An antibody Fv against an archaeal nuclease-domain protein

The starting design is a 220-residue antibody Fv set against a patch of strands, helices and loops. Its target is the Phage-Barnase-EndoU-ColicinE5/D-RelE like nuclease 2 domain-containing protein of a Candidatus Bathyarchaeota archaeon, possibly just one domain of it.

Target sequence: MEGCDEFTVSDNVVKHVFKRHRDWVNMIGLRSVEDVKTFMMDVLKRPDEVYRDNFNGNIRYFLRRISDDYWLCVITVGSEARTAYLINQKKYSRYRVARWL

Starting design: VH: EVQLQESGPSLVKPSQTLSLTCSVTGDSIRRTEWSWIRKFPGNKLEYMGYIFNKRSKYYHPSLKSRISITRDTSKNQYYLQLNSVTTEDTATYYCARVGYQYWGQGTSVTVSS VL: DIVLTQSPATLSVTPGDSVSLSCRASQSVSTNLHWYQQKSHESPRLLIKYASTLMSGIPSRFSGSGSGTDFTLSINSVETEDFGMYFCQQSKEKPKTFGGGTKLEIK

Folding the sequences together gives this model.
Amino acid sequence: MEGCDEFTVSDNVVKHVFKRHRDWVNMIGLRSVEDVKTFMMDVLKRPDEVYRDNFNGNIRYFLRRISDDYWLCVITVGSEARTAYLINQKKYSRYRVARWL
Amino acid sequence: EVQLQESGPSLVKPSQTLSLTCSVTGDSIRRTEWSWIRKFPGNKLEYMGYIFNKRSKYYHPSLKSRISITRDTSKNQYYLQLNSVTTEDTATYYCARVGYQYWGQGTSVTVSS
Amino acid sequence: DIVLTQSPATLSVTPGDSVSLSCRASQSVSTNLHWYQQKSHESPRLLIKYASTLMSGIPSRFSGSGSGTDFTLSINSVETEDFGMYFCQQSKEKPKTFGGGTKLEIK
Repeated sequence: MEGCDEFTVSDNVVKHVFKRHRDWVNMIGLRSVEDVKTFMMDVLKRPDEVYRDNFNGNIRYFLRRISDDYWLCVITVGSEARTAYLINQKKYSRYRVARWL
Repeated sequence: EVQLQESGPSLVKPSQTLSLTCSVTGDSIRRTEWSWIRKFPGNKLEYMGYIFNKRSKYYHPSLKSRISITRDTSKNQYYLQLNSVTTEDTATYYCARVGYQYWGQGTSVTVSS
Repeated sequence: DIVLTQSPATLSVTPGDSVSLSCRASQSVSTNLHWYQQKSHESPRLLIKYASTLMSGIPSRFSGSGSGTDFTLSINSVETEDFGMYFCQQSKEKPKTFGGGTKLEIK
């Protein structure tokens, strides 16, 4: 296996994601803090795509394809998850050109 | 690894309902889109529709009046029903996960008297 | 619906030849154009996503180019396992549509 298989998803990060991202959390059916944590861990374990930030090599983007229109992106610094949000088609195309290696 | 497998009848009579099952292993069918695609004789491919959950589905406009896609998350399966079939529905039917890297093997369905 | 026209309908080649397959869209699809291979009795296999991004595990002899309405799949030095059908597919607008395919066959 390439890289570290262990990731840390703290309860504080999960609560932050759950509270700050209510729109997409509800849209994809994540009804609790525990649902958010479970799904973030699943994305980190089985991402569809992984990219490194072109400005800071310690930052990685783990993408899970949700629909034709959206990916869930979990962002890590080192082995620690820092946040998660949806990326739409426009943002995906932009990031592929301008942000990701 | 994600694996998909179609199952159902290979022969259906005109005017009947075609019912197919896609069994998924290696991933939960929750929280992502799962699709049905068919390939007609002559190598024409058609996206039929997808399911995300009970309230979020898409059906090809030409099929909207007679197609239904449903799922059973406890069995990790999703289903195609196509009502009032004709010989023009003869095709190989595939199930696929969003991103379309993972497909079932396909199941051949003939609609004939 | 966006119509994708693939040409030629059939390419007959000898292993080692290099070939290009064309896909033309009836209106701009930007880079939302994808290429699939389908061999006899198999499901489609995604080769290239977003016009030019090669999928993991696909040999480097495959490449894609184009944007807007004109797209090309290139195979440099065809191998015997490459024979089969090739389809382009657009994801710019619903319904998503496929081209009619190009058959790559041994001469």

Numbering is sequential along each chain, not by an antibody scheme. Heavy-chain CDR-H1 reaches from the target's G29–L30 loop across helix residue F39 to strand residue I66. CDR-H3 lies by target R65, S67 and D68, while light-chain CDR-L2 meets target Y92 and R96 on a helix. All structures and outcomes here are computed, not measured, and each effect reflects how a predicted interface is rated. Every round modifies the best design so far, the incumbent, and is compared with it.

Round 1. Once heavy-chain E33->H is introduced in CDR-H1, the Fv becomes a weaker predicted binder. E33 sits uncomfortably near the like-charged target D68, but hydrogen-bonds to its backbone and pairs backbone to backbone with target I66. H33 bonds to D68 without that repulsion, yet loses both backbone links, and the pose shifts. The ring may fit poorly here. The change is dropped.

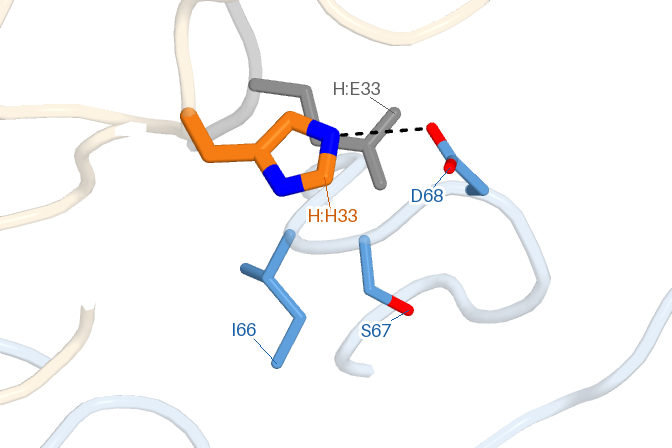
Heavy-chain E33->H beside target I66, S67 and D68, with the old side chain gray, the new one orange and target residues blue. Dashes in these pictures mark polar contacts in a single prediction; only those that persist from model to model count as bonds in the text.

Round 2. Predicted consequence of heavy-chain G26->P in CDR-H1: essentially preserved binding. Neither glycine nor proline keeps a steady contact with the target. Proline restricts the backbone, which this position appears to tolerate without benefit. The incumbent stays.

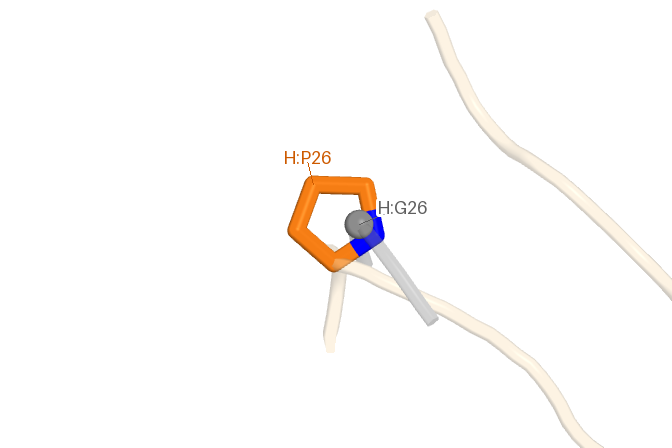
Heavy-chain G26->P, with no target residue near enough to draw.

Round 3. The Fv carrying heavy-chain T32->Y in CDR-H1 and V98->A in CDR-H3 outperforms the incumbent in predicted binding. T32 rests on target I66 alone, whereas Y32 spreads over F39, R64, R65 and I66 and hydrogen-bonds to R64. A98 keeps target S67 but gives up valine's contacts with R65 and D68. An aromatic ring suits a surface of hydrophobic groups and arginine stems, though the pairing leaves the credit unassigned. Both changes are carried forward.

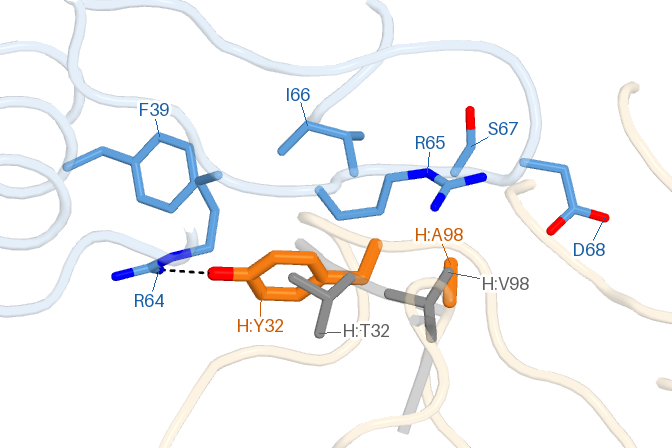
Heavy-chain T32->Y and V98->A with target F39 and R64 through D68.

Round 4. The variant with heavy-chain R30->Y in CDR-H1 and light-chain Y50->E in CDR-L2, versus the incumbent: far weaker predicted binding. Light-chain Y50 lies against target W71, Y92 and R96 and hydrogen-bonds to Q89; glutamate retains only Y92. Heavy-chain Y30 escapes a like charge, target R31, and gains contact with I28 and G29, but neighboring heavy-chain R31 loses its bonds to their backbone. Either disturbance could be costly. Neither change is kept.

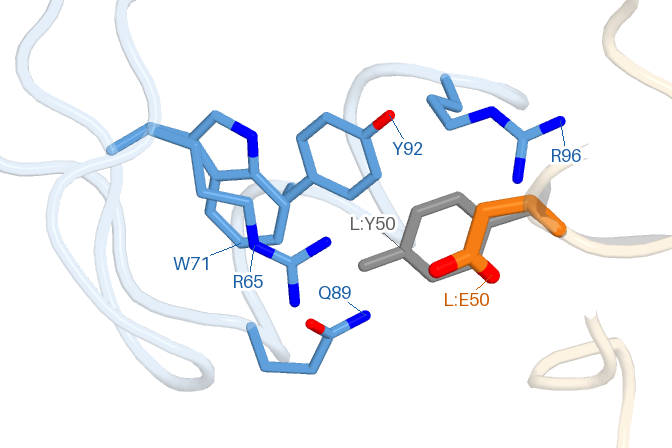
Light-chain Y50->E with target R65, W71, Q89, Y92 and R96.

Round 5. With heavy-chain Y32->E and E33->D introduced, the Fv is predicted to bind far more weakly. The model cannot place it reliably, so the new contacts are unknown. Plausibly, removing the ring from target F39 and I66 and shortening the acid beside target D68 unsettles CDR-H1. Both changes are discarded.

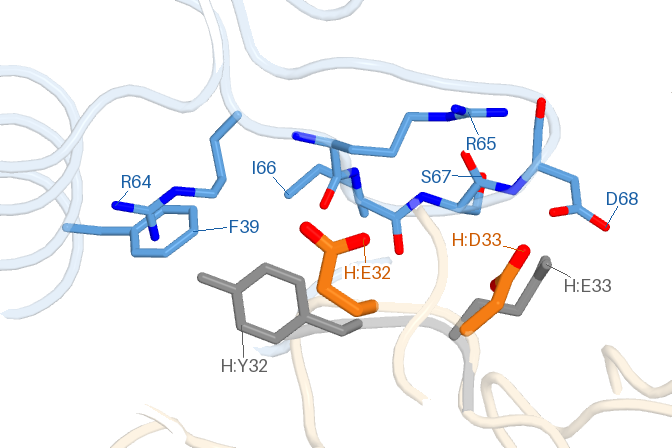
Heavy-chain Y32->E and E33->D laid onto the earlier design's pose, with target F39 and R64 through D68.

Round 6. Predicted consequence of heavy-chain Y32->L: greatly weakened binding. Leucine still touches target R64 and I66, but loses F39, R65 and the hydrogen bond to R64. This isolates the tyrosine's importance and suggests that hydrophobicity cannot replace its reach, flat face and hydroxyl. Y32 stays.

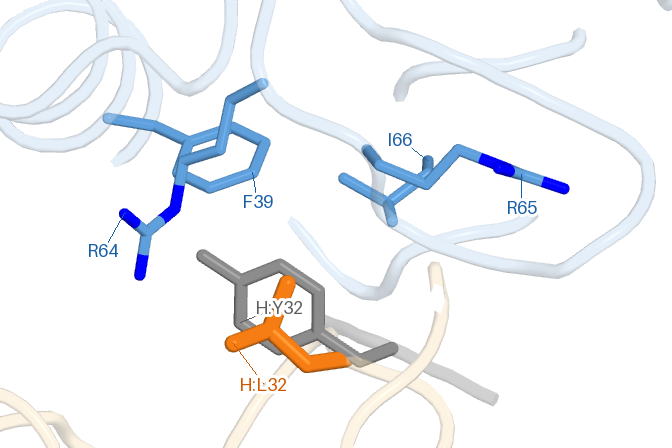
Heavy-chain Y32->L with target F39, R64, R65 and I66.

Round 7. The Fv carrying heavy-chain R31->S in CDR-H1 falls far short of the incumbent in predicted binding. The arginine lies along target L30 and F39 and hydrogen-bonds to the backbone of I28 and G29. Serine keeps only F39, and heavy-chain Y32 loses its own contact with that residue. A short side chain apparently cannot span the gap to the loop. The change is dropped.

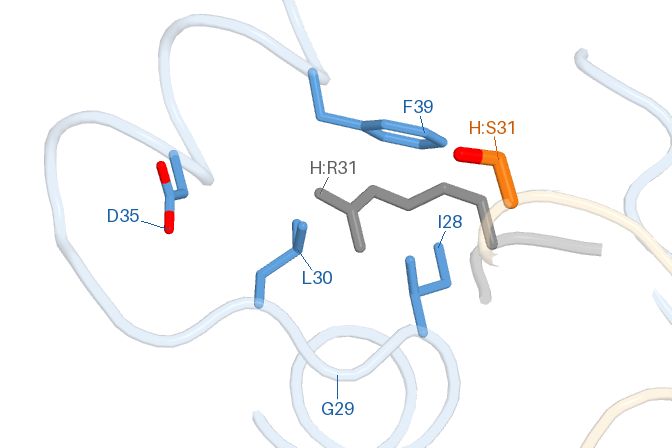
Heavy-chain R31->S with target I28, G29, L30, D35 and F39.

Round 8. The heavy-chain R31->Y variant versus the incumbent: the variant is predicted to bind more weakly. Tyrosine covers target I28, L30 and F39 but makes none of arginine's backbone hydrogen bonds. A new salt bridge from heavy-chain D27 to target R46 does not rescue it. The loss is smaller than with serine, suggesting that bulk supplies part of what arginine offers. R31 stays.

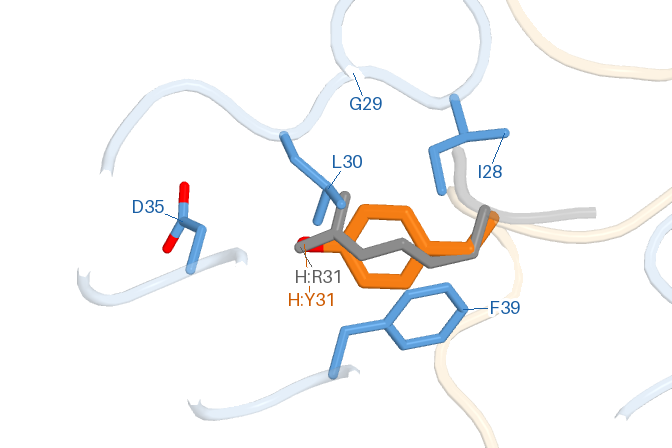
Heavy-chain R31->Y with target I28, G29, L30, D35 and F39.

Round 9. Once heavy-chain R31->Y and Y32->I are introduced together, predicted binding weakens. Y31 rests on target L30 and F39 without bonding to the loop, and I32 only grazes R64, R65 and I66. The contacts do not explain why this pair costs less than leucine alone at position 32. Neither change is kept.

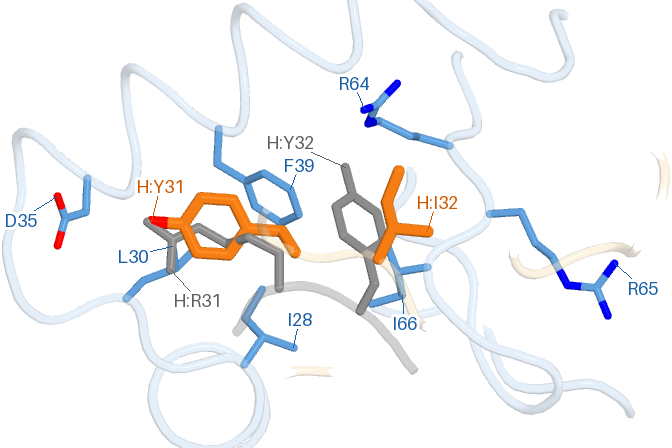
Heavy-chain R31->Y and Y32->I with target I28, L30, D35, F39, R64, R65 and I66.

Round 10. Predicted consequence of light-chain K49->H in the framework and M55->A in CDR-L2: strengthened binding. H49 stays against target E49 but gives up lysine's salt bridge, and position 55 has no steady contact in either form. The backbone of light-chain Y50 gains a hydrogen bond to target R96. CDR-L2 may be settling better against the helix, though neither change can be credited alone. Both are carried forward.

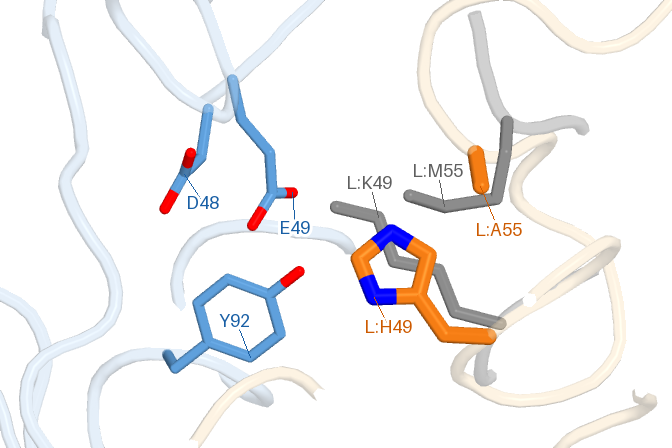
Light-chain K49->H and M55->A with target D48, E49 and Y92.

Round 11. The Fv carrying heavy-chain R31->Y and light-chain H49->K underperforms the incumbent in modelled binding. Y31 again trades backbone hydrogen bonds for packing on target I28, L30 and F39. K49 restores the salt bridge to target E49, while the bond from light-chain Y50 to target R96 disappears. Since R31->Y is already unfavorable alone, lysine's share is unclear. Both changes are dropped.

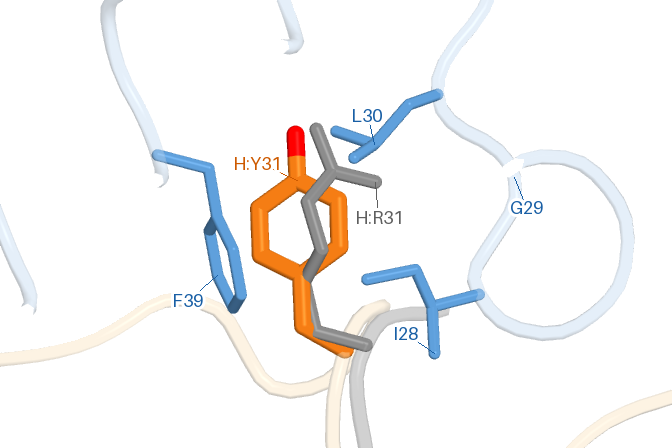
Heavy-chain R31->Y with target I28, G29, L30 and F39.

Round 12. The variant with heavy-chain F52->Y in CDR-H2 and light-chain S52->V in CDR-L2, versus the incumbent: weaker predicted binding. F52 nestles against target M27, I28, I66 and S67, while tyrosine keeps only M27 and I66. Heavy-chain R31 also loses its backbone bonds. Light-chain position 52 merely brushes target R96 either way, so an added hydroxyl on a largely nonpolar patch is the likelier, but unisolated, cause. The incumbent stays.

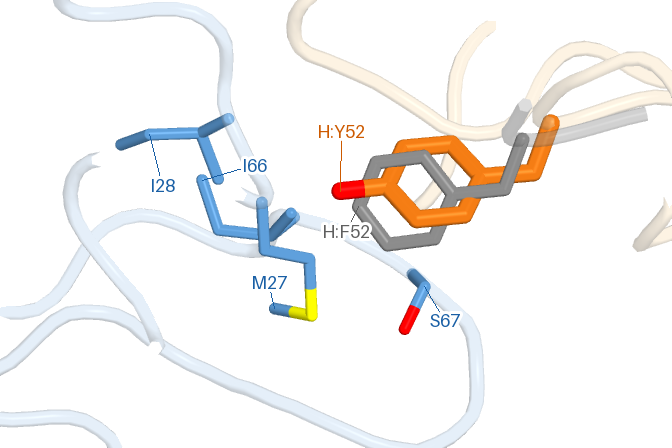
Heavy-chain F52->Y with target M27, I28, I66 and S67.

Round 13. Once heavy-chain R31->W in CDR-H1 and R97->D in CDR-H3 are introduced, the Fv is expected to bind far more weakly. No dependable pose emerges. Tryptophan may be too bulky for arginine's place by target L30 and F39. Aspartate would remove the like charge near target R64 but could repel nearby D48. These causes cannot be separated, and both changes are discarded.

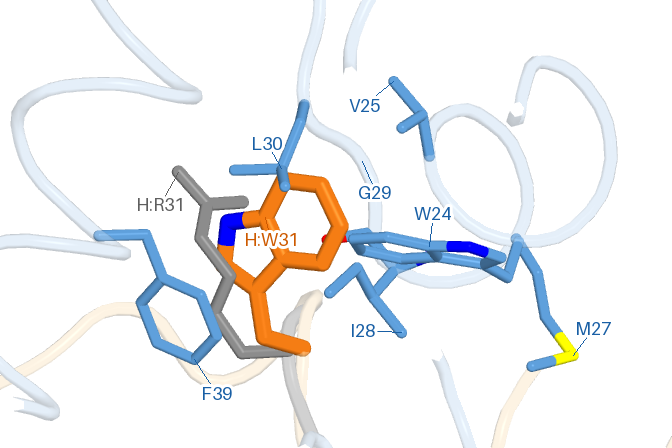
Heavy-chain R31->W laid onto the earlier design's pose, with target W24, V25, M27 through L30, and F39.

Round 14. Predicted consequence of heavy-chain R31->Y alone on the present incumbent: weakened binding. The ring again covers target I28, L30 and F39 without the backbone hydrogen bonds, and heavy-chain F52 loses target S67. Salt bridges gained from heavy-chain D27 and R97 to target R46 and D48 do not compensate. The preference for arginine thus survives the light-chain changes, and R31 stays.

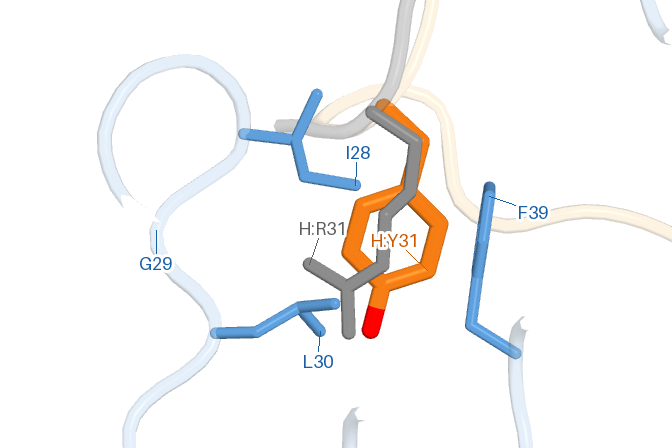
Heavy-chain R31->Y alongside target I28, G29, L30 and F39.

Round 15. The Fv carrying heavy-chain E33->Q outperforms the incumbent in predicted binding. Glutamine keeps the backbone pairing with target I66, the packing on S67 and D68, and the bond to the D68 backbone. It also replaces the repulsion from D68 with a hydrogen bond, and heavy-chain R97 regains a salt bridge to target D48. Unlike histidine, it seems to remove the charge while preserving glutamate's fit. The change is carried forward.

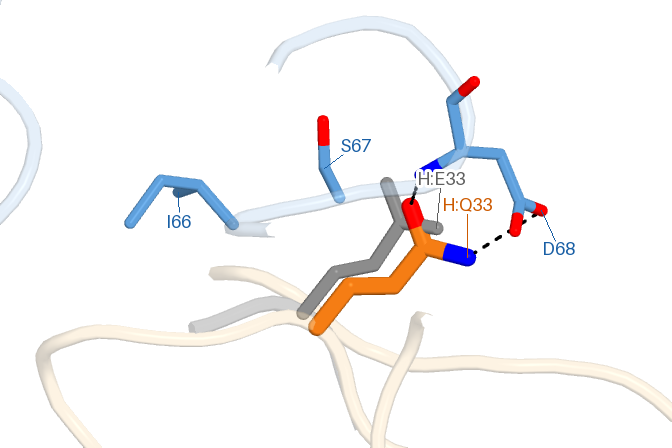
Heavy-chain E33->Q with target I66, S67 and D68.

Round 16. The heavy-chain R30->A variant versus the incumbent: they are predicted to bind about the same. The arginine touches target G29 but sits near the like-charged target R31; alanine just skims I28. Lost packing and relieved repulsion may cancel, or both may be minor. The incumbent stays.

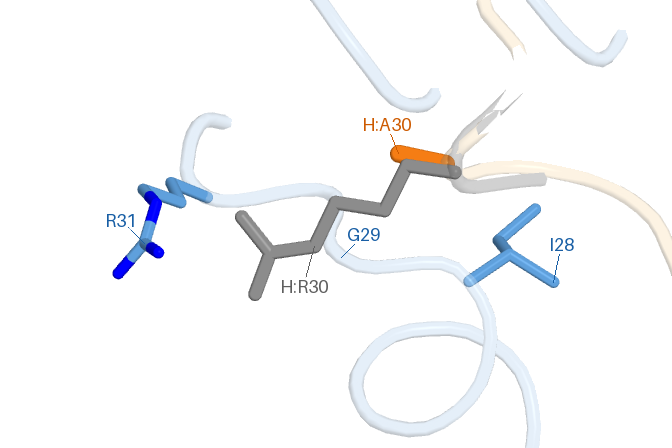
Heavy-chain R30->A with target I28, G29 and R31.

Round 17. With light-chain T31->D introduced in CDR-L1, predicted binding is neither clearly tighter nor weaker. Threonine hardly reaches target R96, whereas aspartate forms a salt bridge with it. A charge pair at the edge of an interface may only repay the cost of shedding water. The change is not kept.

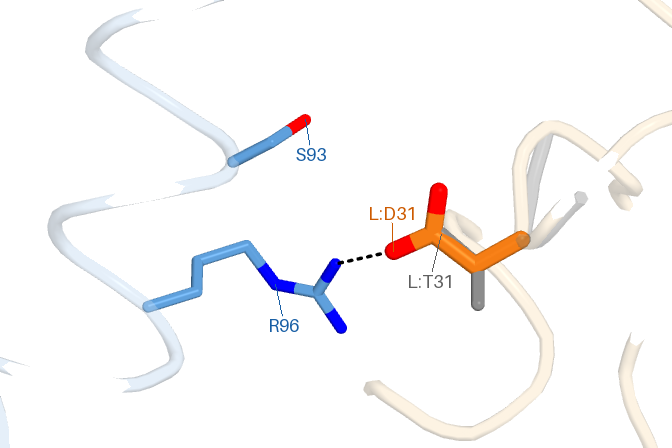
Light-chain T31->D with target S93 and R96.

Round 18. Predicted consequence of heavy-chain F52->V and light-chain H49->M: weakened binding. Valine loses phenylalanine's hold on target M27, I66 and S67 and has no steady contact left. Methionine rests on target E49 much as histidine does. The missing ring is the more evident cause, though the pairing leaves this uncertain. Both changes are dropped.

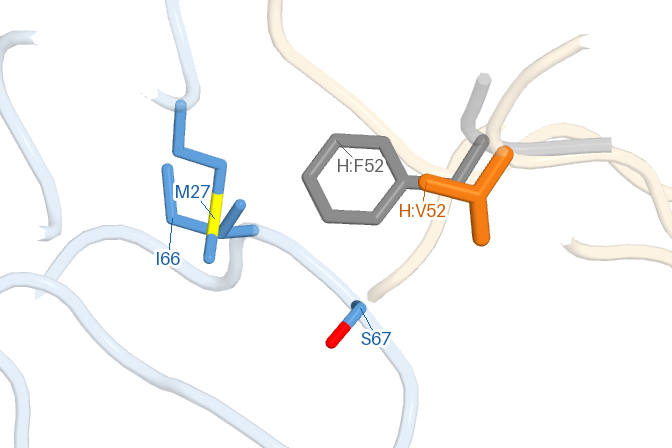
Heavy-chain F52->V with target M27, I66 and S67.

The best design overall is the incumbent from round 15, with heavy-chain T32->Y, E33->Q and V98->A and light-chain K49->H and M55->A. It is predicted to bind far better than the start, through a confidently modelled interface.

Final design: VH: EVQLQESGPSLVKPSQTLSLTCSVTGDSIRRYQWSWIRKFPGNKLEYMGYIFNKRSKYYHPSLKSRISITRDTSKNQYYLQLNSVTTEDTATYYCARAGYQYWGQGTSVTVSS VL: DIVLTQSPATLSVTPGDSVSLSCRASQSVSTNLHWYQQKSHESPRLLIHYASTLASGIPSRFSGSGSGTDFTLSINSVETEDFGMYFCQQSKEKPKTFGGGTKLEIK

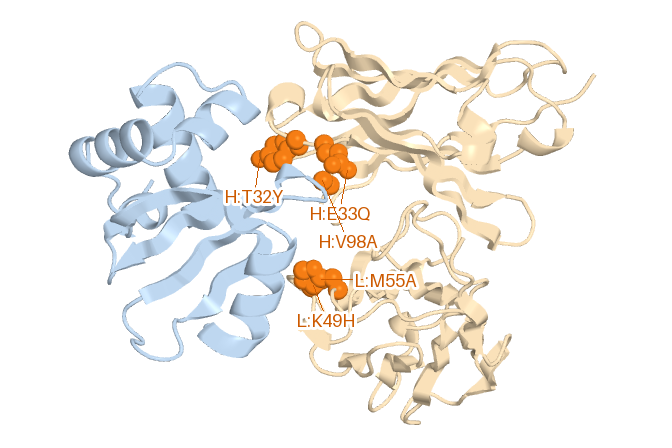
The whole final complex, with the target pale blue, the binder pale orange and side chains that differ from the start as orange spheres.

The predictions favor an interface centered on heavy-chain positions 31 to 33. Position 31 prefers a long, flexible arginine along target I28, L30 and F39, although its bonds to the loop backbone do not persist in the final model. Position 32 wants tyrosine, covering target F39 and R64 through I66 and bonding to R64. Position 33 wants a neutral glutamine that bonds to target D68 while preserving the backbone pairing with I66.

On evidence from paired changes only, the predictions also favor phenylalanine at heavy-chain 52 against target M27 and I66, and tyrosine at light-chain 50 against target W71, Y92 and R96. Heavy-chain A98 and light-chain H49 and A55 belong to favorable combinations, with their separate contributions unknown. Heavy-chain 26 and 30 and light-chain 31 each tolerate the single change tested alone there.

The choices to avoid are serine or an aromatic ring at heavy-chain 31, an aliphatic or acidic residue at 32, and an acid or histidine at 33. Extra salt bridges are an unreliable guide, since they also appear in variants predicted to bind no better or worse. This target seems to reward close-fitting side chains with well-placed hydrogen bonds.